The target is an S24 family peptidase from Pantoea dispersa.

Target sequence: MAKGKLMGFPSPAQDYVERQISLDELCITRPSATYFMRSDSHYPAVGILKNSLLVVDSSVRPVNGSLVIASHEGQLFICRLKLSPVASLISLEDCRVLSRFDDGQADEIFGVITYIVSNTAGI

Starting nanobody, numbered sequentially along the chain: QVQLQESGGGLVQPGGSLRLSCAASGLTFSPNFMSWYRQAPGKERELVATTYVRSGGTQYADSVKGRFTISRDNAKNTVSLQMNSLKPEDTAVYYCNLVGIEDGWIANYWGQGTQVTVSS

Predicted structure:
Amino acid sequence: MAKGKLMGFPSPAQDYVERQISLDELCITRPSATYFMRSDSHYPAVGILKNSLLVVDSSVRPVNGSLVIASHEGQLFICRLKLSPVASLISLEDCRVLSRFDDGQADEIFGVITYIVSNTAGI
Amino acid sequence: QVQLQESGGGLVQPGGSLRLSCAASGLTFSPNFMSWYRQAPGKERELVATTYVRSGGTQYADSVKGRFTISRDNAKNTVSLQMNSLKPEDTAVYYCNLVGIEDGWIANYWGQGTQVTVSS
């Protein structure tokens, strides 16, 4: 406080009033457009462990490199969106194109994964 | 409790037609998409057709394109599969599938299945 203390100038951690962190407030910006799912697989390069909680926001506009939940062949996949040269869904497993949006496919993006919550204690 | 009930299966001759129906009861949410799958004995379950609720877009397995038509009755949460020009390889148990958001979570429901047999 006085020596290493900034009198009346607490540390940045102490300048934050002791408010509890709420994951709902942190992760859920638009509740009516936000939903949850569990990953059925490991995708460690993007921080996803099997059974990780995925926070998905359908109101967020996907951009190049977004992690998205999309349909492909009647199933939901976690994919990376690549916008150029042609907007495409990219497999997280082998980086190959799953689907191109110029092919007349009815594949749809159902939201952008905005947060991943992984339980590392129960691995 | 969401429950899916398929109907309309049966025995039909090659070249014949059947119309499957799937009625959803207990829904408290609007589905995102509904699909038909099928499983022949000794084979894995495979997608047949999907309809997307908001866009109305459809997808079909290559093996059924031009012969099968998926449709949805918006008022009744019923999805149907019109199957024309049926072949012996279409013989399978057909399952209805529904995907949506229930109480903030992705939800995936399956029906019990209806048998379709194409045989002379």

All structures and outcomes here are computed predictions, untested by experiment.

## Mutant 1

The binder's Tyr52 hydrogen-bonds to target Ser71, Ile106 rests against target Tyr35, Met37 and Leu76, and Ser35 and Thr50 graze target Gly74. Could S35A/T50N/Y52W/I106L weaken the interaction?

Yes, predicted binding is far weaker, and no reliable complex emerges. Tryptophan may be too bulky or leucine the wrong shape, but their effects cannot be separated.

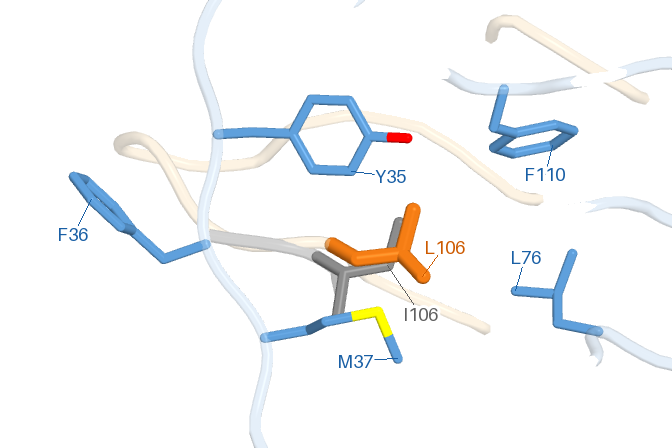
I106L near target Tyr35, Met37 and Leu76, with the old side chain gray, the new one orange and target residues blue. Dashes in these pictures mark polar contacts in a single prediction; a bond that most other predictions lack is treated as absent in the text.

## Mutant 2

Binder Phe33 and Ile106 both touch target Leu76, Ser55 hydrogen-bonds to target Glu108, and Gly57 has no lasting partner. With F33W/S55D/G57P/I106P, would binding get stronger?

No, it is expected to weaken sharply, leaving the binder's placement uncertain. Aspartate may repel Glu108, and proline at 106 lacks the amide hydrogen that could support backbone pairing with target Phe36.

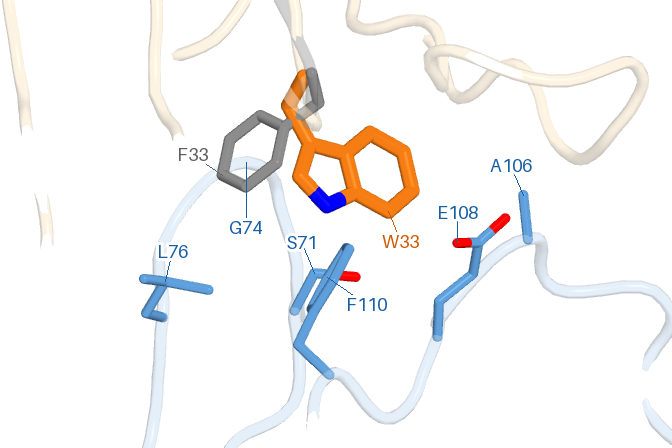
F33W, overlaid on the earlier pose, near target Ser71, Leu76 and Phe110.

## Mutant 3

G57S/W105R changes that same glycine and a tryptophan lying against target Phe36, Met37, Arg38 and Leu53. This mutant and the starting design bind about equally: true or false?

False; the mutant is predicted to bind better and becomes the working design. Its Arg105 still touches target Arg38 and adds a salt bridge to Asp40 and a hydrogen bond to Asn51, while its Ser57 brushes target Glu108. The binder shifts, and its Gly104 backbone pairs with target Arg38 instead of Phe36. Complementary charge plausibly helps, though neither substitution is tested alone.

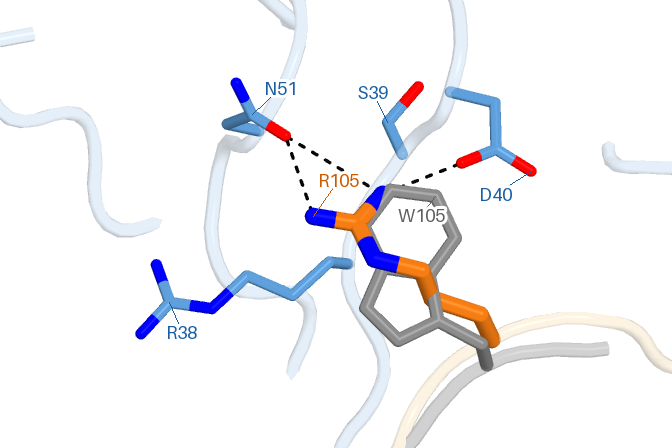
W105R near target Arg38, Asp40 and Asn51, with the old binder overlaid on the new pose.

## Mutant 4

Binder Asn32 leans on target Phe110, and Gly104 holds target Arg38 through the backbone. Could N32L/G104F weaken the interaction?

Unlikely; predicted binding strengthens, and this becomes the working design. Leu32 reaches target Leu76 as well as Phe110. Phe104 keeps the backbone bond and covers target Phe36 and Met37. Both probably bury more nonpolar surface.

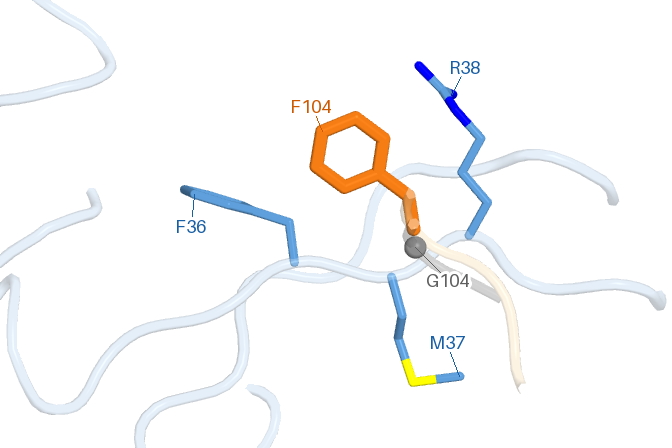
G104F beside target Phe36, Met37 and Arg38.

## Mutant 5

Binder Leu32 now spans target Leu76 and Phe110, while Ser55 still bonds to target Glu108. If the binder carried L32G/S55L, would it bind more tightly?

No, modelled binding is much weaker, with no dependable pose. Glycine presumably gives up the nonpolar contact, and leucine offers no hydroxyl to the glutamate.

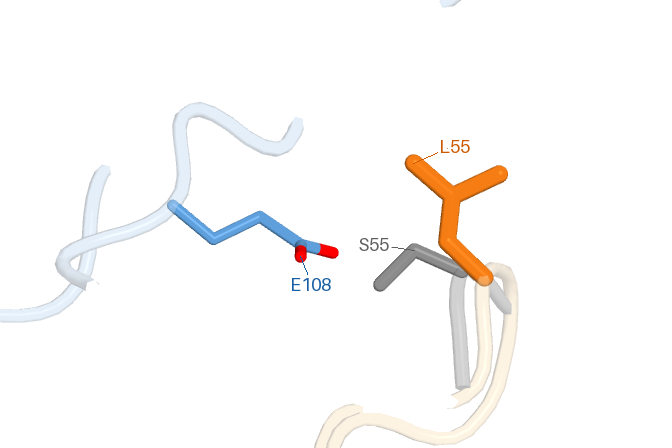
S55L, overlaid on the earlier pose, beside target Glu108.

## Mutant 6

S57P/F104L replaces a serine skimming target Glu108 and the ring covering target Phe36 and Met37. True or false: binding stays about the same?

False; it is predicted to be far worse, and the interface cannot be placed with confidence. Proline may distort the binder's CDR2 loop, as it may in mutant 2, and leucine may fit less well than a flat ring.

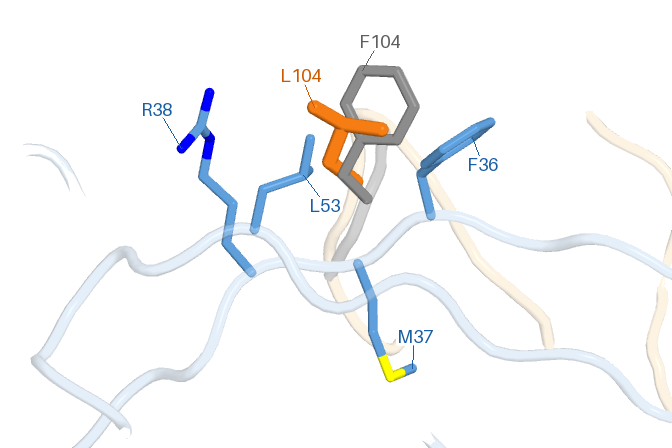
F104L near target Phe36, Met37, Arg38 and Leu53.

## Mutant 7

Binder Tyr52 lies among target Ser71, Ala106, Glu108 and Phe110, hydrogen-bonding to the first two, while Thr58 grazes that alanine. Could Y52N/T58L weaken the interaction?

Yes, weaker binding is predicted. Asn52 bonds to target Glu108, but binder Ser55 loses its bond there, and Leu58 makes no lasting contact. A small amide probably cannot replace the ring's broad packing.

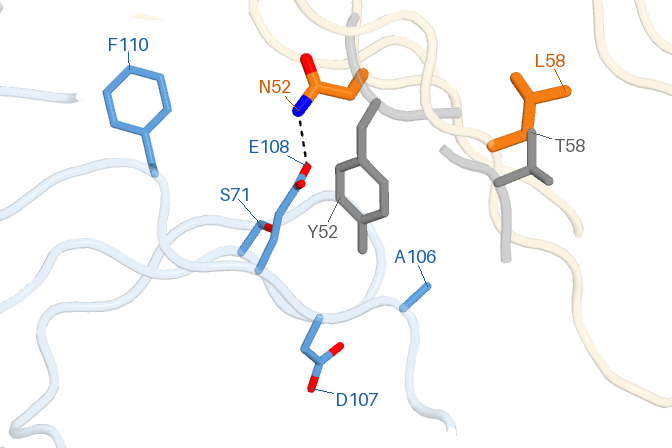
Y52N/T58L near target Ser71, Ala106, Glu108 and Phe110.

## Mutant 8

Binder Ser57 lightly touches target Glu108, and Ile106 sits against target Met37 and Leu76. Would S57T/I106T strengthen binding?

No, computed binding stays about the same, so the working design stands. Thr57 skims target Ala106 and Glu108, and Thr106 keeps Leu76 but loses Met37. Threonine branches at the beta carbon like isoleucine, which may preserve enough of the fit.

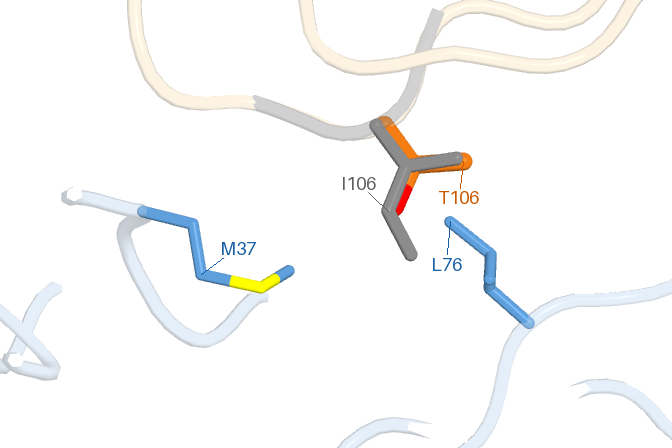
I106T beside target Met37 and Leu76.

## Mutant 9

Y52L/I106R replaces the tyrosine bonded to target Ser71 and Ala106 and the isoleucine on target Met37 and Leu76. The mutant matches the working design: true or false?

False; its predicted binding is far worse. Leu52 touches only target Glu108. Arg106 keeps the isoleucine's partners, adding a salt bridge to target Asp40 and a bond to the Leu76 backbone, while binder Phe104 loses Met37. Losing the tyrosine may outweigh these gains, or arginine may crowd its neighbors.

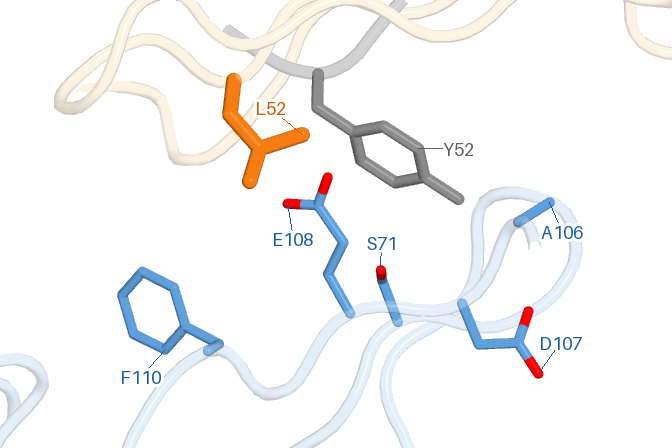
Y52L near target Ser71, Ala106, Glu108 and Phe110.

## Mutant 10

Binder Phe33 nestles against target Ser71, Gly74, Gln75, Leu76 and Phe110, and Ile106 meets target Met37 and Leu76. Could F33H/I106F weaken the interaction?

Yes, the predicted loss is large. His33 hydrogen-bonds to Ser71 but leaves Gln75 and Leu76, while Phe106 additionally reaches target Ile69, Phe77 and Ile78. More contacts need not mean a better fit: histidine may be too polar here, or phenylalanine too large.

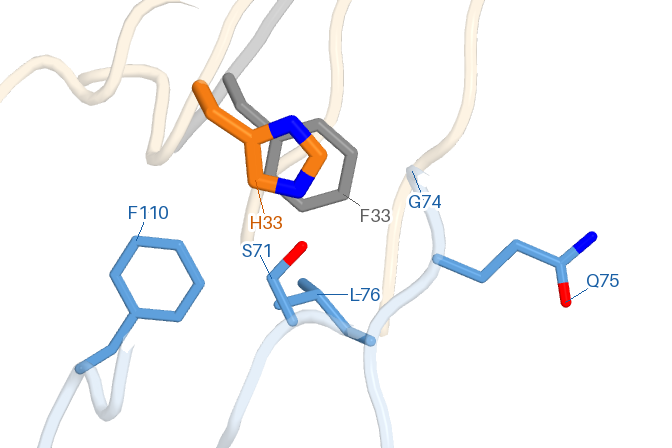
F33H among target Ser71, Gly74, Gln75, Leu76 and Phe110.

## Mutant 11

Binder Leu32, Ile106 and, marginally, Gly100 touch target Leu76, while Tyr52 bonds to target Ser71. With L32S/Y52H/G100M/I106F, would binding get stronger?

No, it is expected to fall steeply, and no trustworthy arrangement is found. Lost packing at binder positions 32 and 52 or crowding around Leu76 could be responsible.

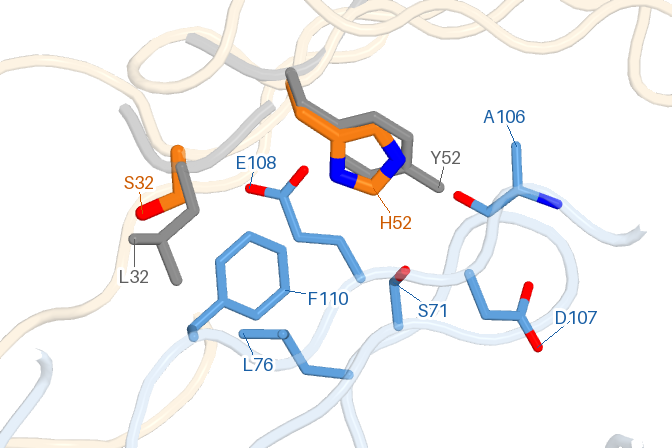
Y52H and L32S, overlaid on the earlier pose, near target Ser71, Leu76, Glu108 and Phe110.

## Mutant 12

Binder Tyr52 and Gln59 both touch target Ala106 and hydrogen-bond to target Ser71 and Gln105, respectively. True or false: Y52D/Q59E leaves binding about equal?

False; modelled binding is worse. Asp52 has no stable partner, and Glu59 keeps Ala106 but loses its hydrogen bond. New bonds to target Glu73 and Gln75 apparently fail to compensate. Added negative charge probably suits the area around target Glu108 poorly.

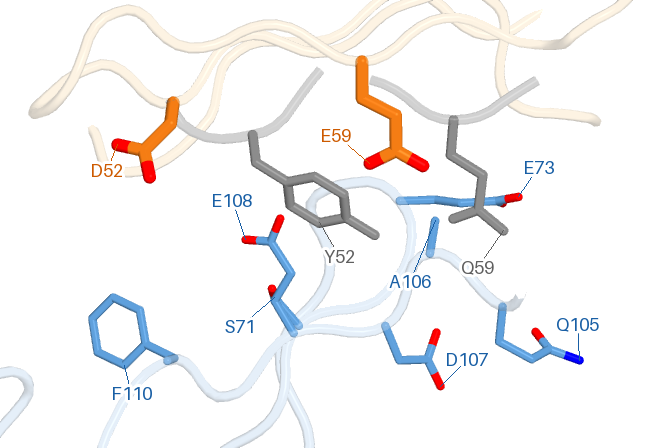
Y52D/Q59E near target Ser71, Gln105, Ala106 and Glu108.

## Mutant 13

Binder Phe33 covers the patch around target Leu76 and Phe110, and Phe104 covers target Phe36 and Met37. Binder Thr58 grazes target Ala106, and Arg54 has no regular partner. Could F33L/R54P/T58L/F104Y weaken the interaction?

Unlikely; it is predicted to strengthen it, giving a new working design. Leu33 keeps its patch except Phe110, Tyr104 keeps Phe36 and the backbone bond but loses Met37, and Pro54 and Leu58 add no contacts. Binder Tyr37 gains hydrogen bonds to target Gln75 and the Glu73 backbone, while binder Tyr52 loses its hydrogen bonds. The smaller leucine may let the framework settle closer, and proline may stiffen CDR2, but no single substitution can be credited.

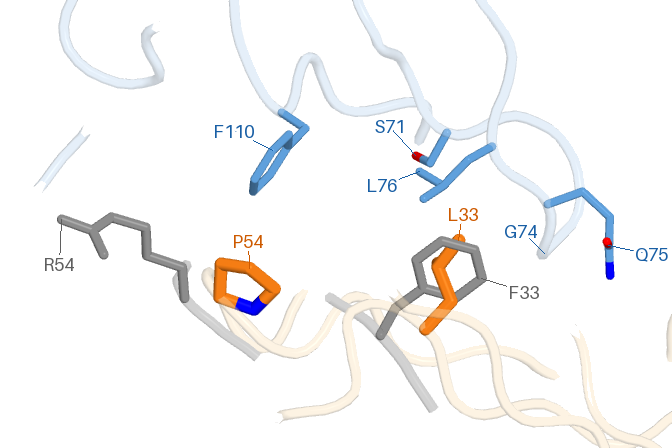
F33L and R54P, with target Ser71, Gly74, Gln75, Leu76 and Phe110.

## Mutant 14

Binder Tyr52 now rests on target Ser71 and Glu108. Binder Ser55 and Gln59 bond to target Glu108 and Gln105, respectively, and Ser35 skims target Gly74. Would S35H/Y52K/S55H/Q59N tighten binding?

No, predicted binding is far weaker. Lys52 forms a salt bridge with Glu108, Asn59 bonds to it too, and both histidines bond to target backbone. However, binder Leu33 and Tyr37 lose target Gln75. The new polar contacts probably cannot repay the lost ring and disturbed fit.

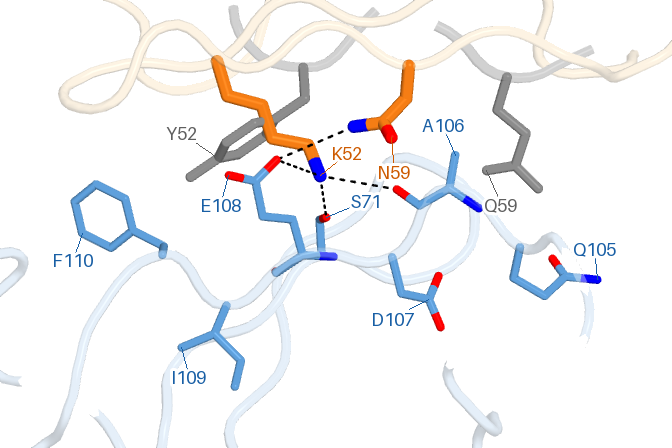
Y52K and Q59N near target Ser71, Gln105, Ala106 and Glu108.

## Mutant 15

Binder Val99 presses on target Leu76, Asn108 bonds to target Gln75, Leu58 brushes target Ala106, and Ala107 has no lasting contact. L58T/V99G/A107S/N108H leaves binding about equal: true or false?

False; the mutant is predicted to bind worse. Gly99 scarcely reaches Leu76. His108 touches Gln75 but bonds to the Leu76 backbone instead, and binder Tyr37 and Asn97 also lose their bonds to Gln75. Thinner packing and the broken network are plausible causes.

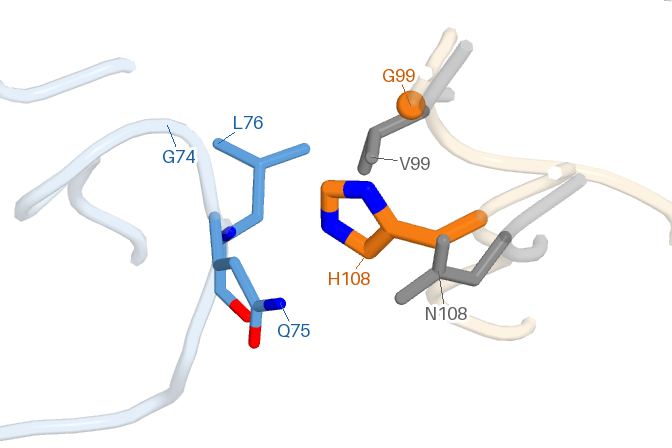
N108H and V99G near target Gly74, Gln75 and Leu76.

## Mutant 16

Binder Ser30 has no consistent partner, and Leu58 only brushes target Ala106. Could S30P/L58T weaken the interaction?

Unlikely; computed binding stays similar, and the working design is kept. Pro30 stays clear and Thr58 makes the same glancing contact, although binder Ser57 loses its packing against target Glu108. Both substituted positions appear peripheral.

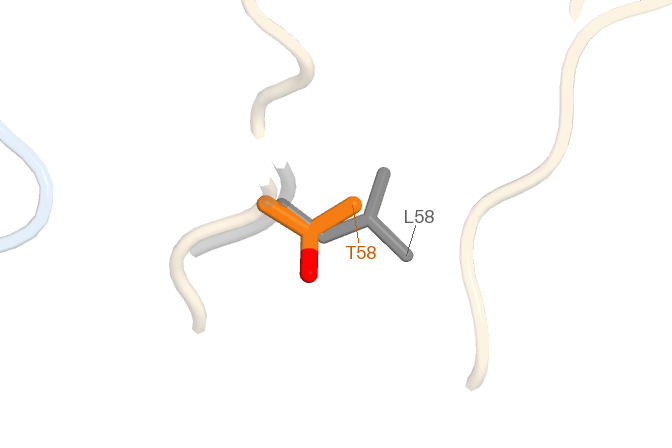
L58T, with no target residue near enough to be drawn.

## What the predictions favor

The best design is mutant 13, predicted to bind far better than the start. It carries N32L/F33L/R54P/G57S/T58L/G104Y/W105R.

Final sequence: QVQLQESGGGLVQPGGSLRLSCAASGLTFSPLLMSWYRQAPGKERELVATTYVPSGSLQYADSVKGRFTISRDNAKNTVSLQMNSLKPEDTAVYYCNLVGIEDYRIANYWGQGTQVTVSS

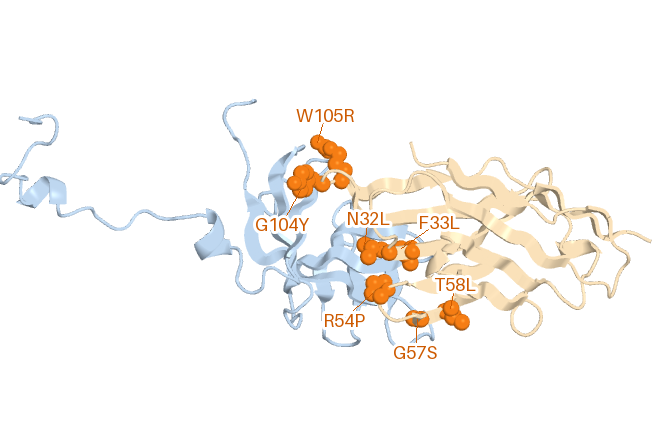
The final complex, with the target pale blue, the binder pale orange and side chains that differ from the start as orange spheres.

Because substitutions come in groups, individual preferences are inferences. The predictions favor nonpolar cover for target Met37, Leu76 and Phe110, supplied by binder Leu32, Leu33, Val99, Ile101 and a beta-branched residue at 106. They also favor an aromatic ring at binder position 104 against target Phe36, and arginine at 105 facing target Asp40 and Asn51.

Around this core, they favor binder Tyr52 against target Ser71 and Glu108, small hydroxyl side chains at 55 and 57 beside that glutamate, and hydrogen bonds from binder Tyr37, Asn97 and Asn108 to target Gln75.

On the binder, they argue against replacing Tyr52 or Ser55, adding acidic residues to CDR2, putting proline at 57, shrinking 32 or 99, and placing tryptophan or histidine at 33 or bulky side chains at 106.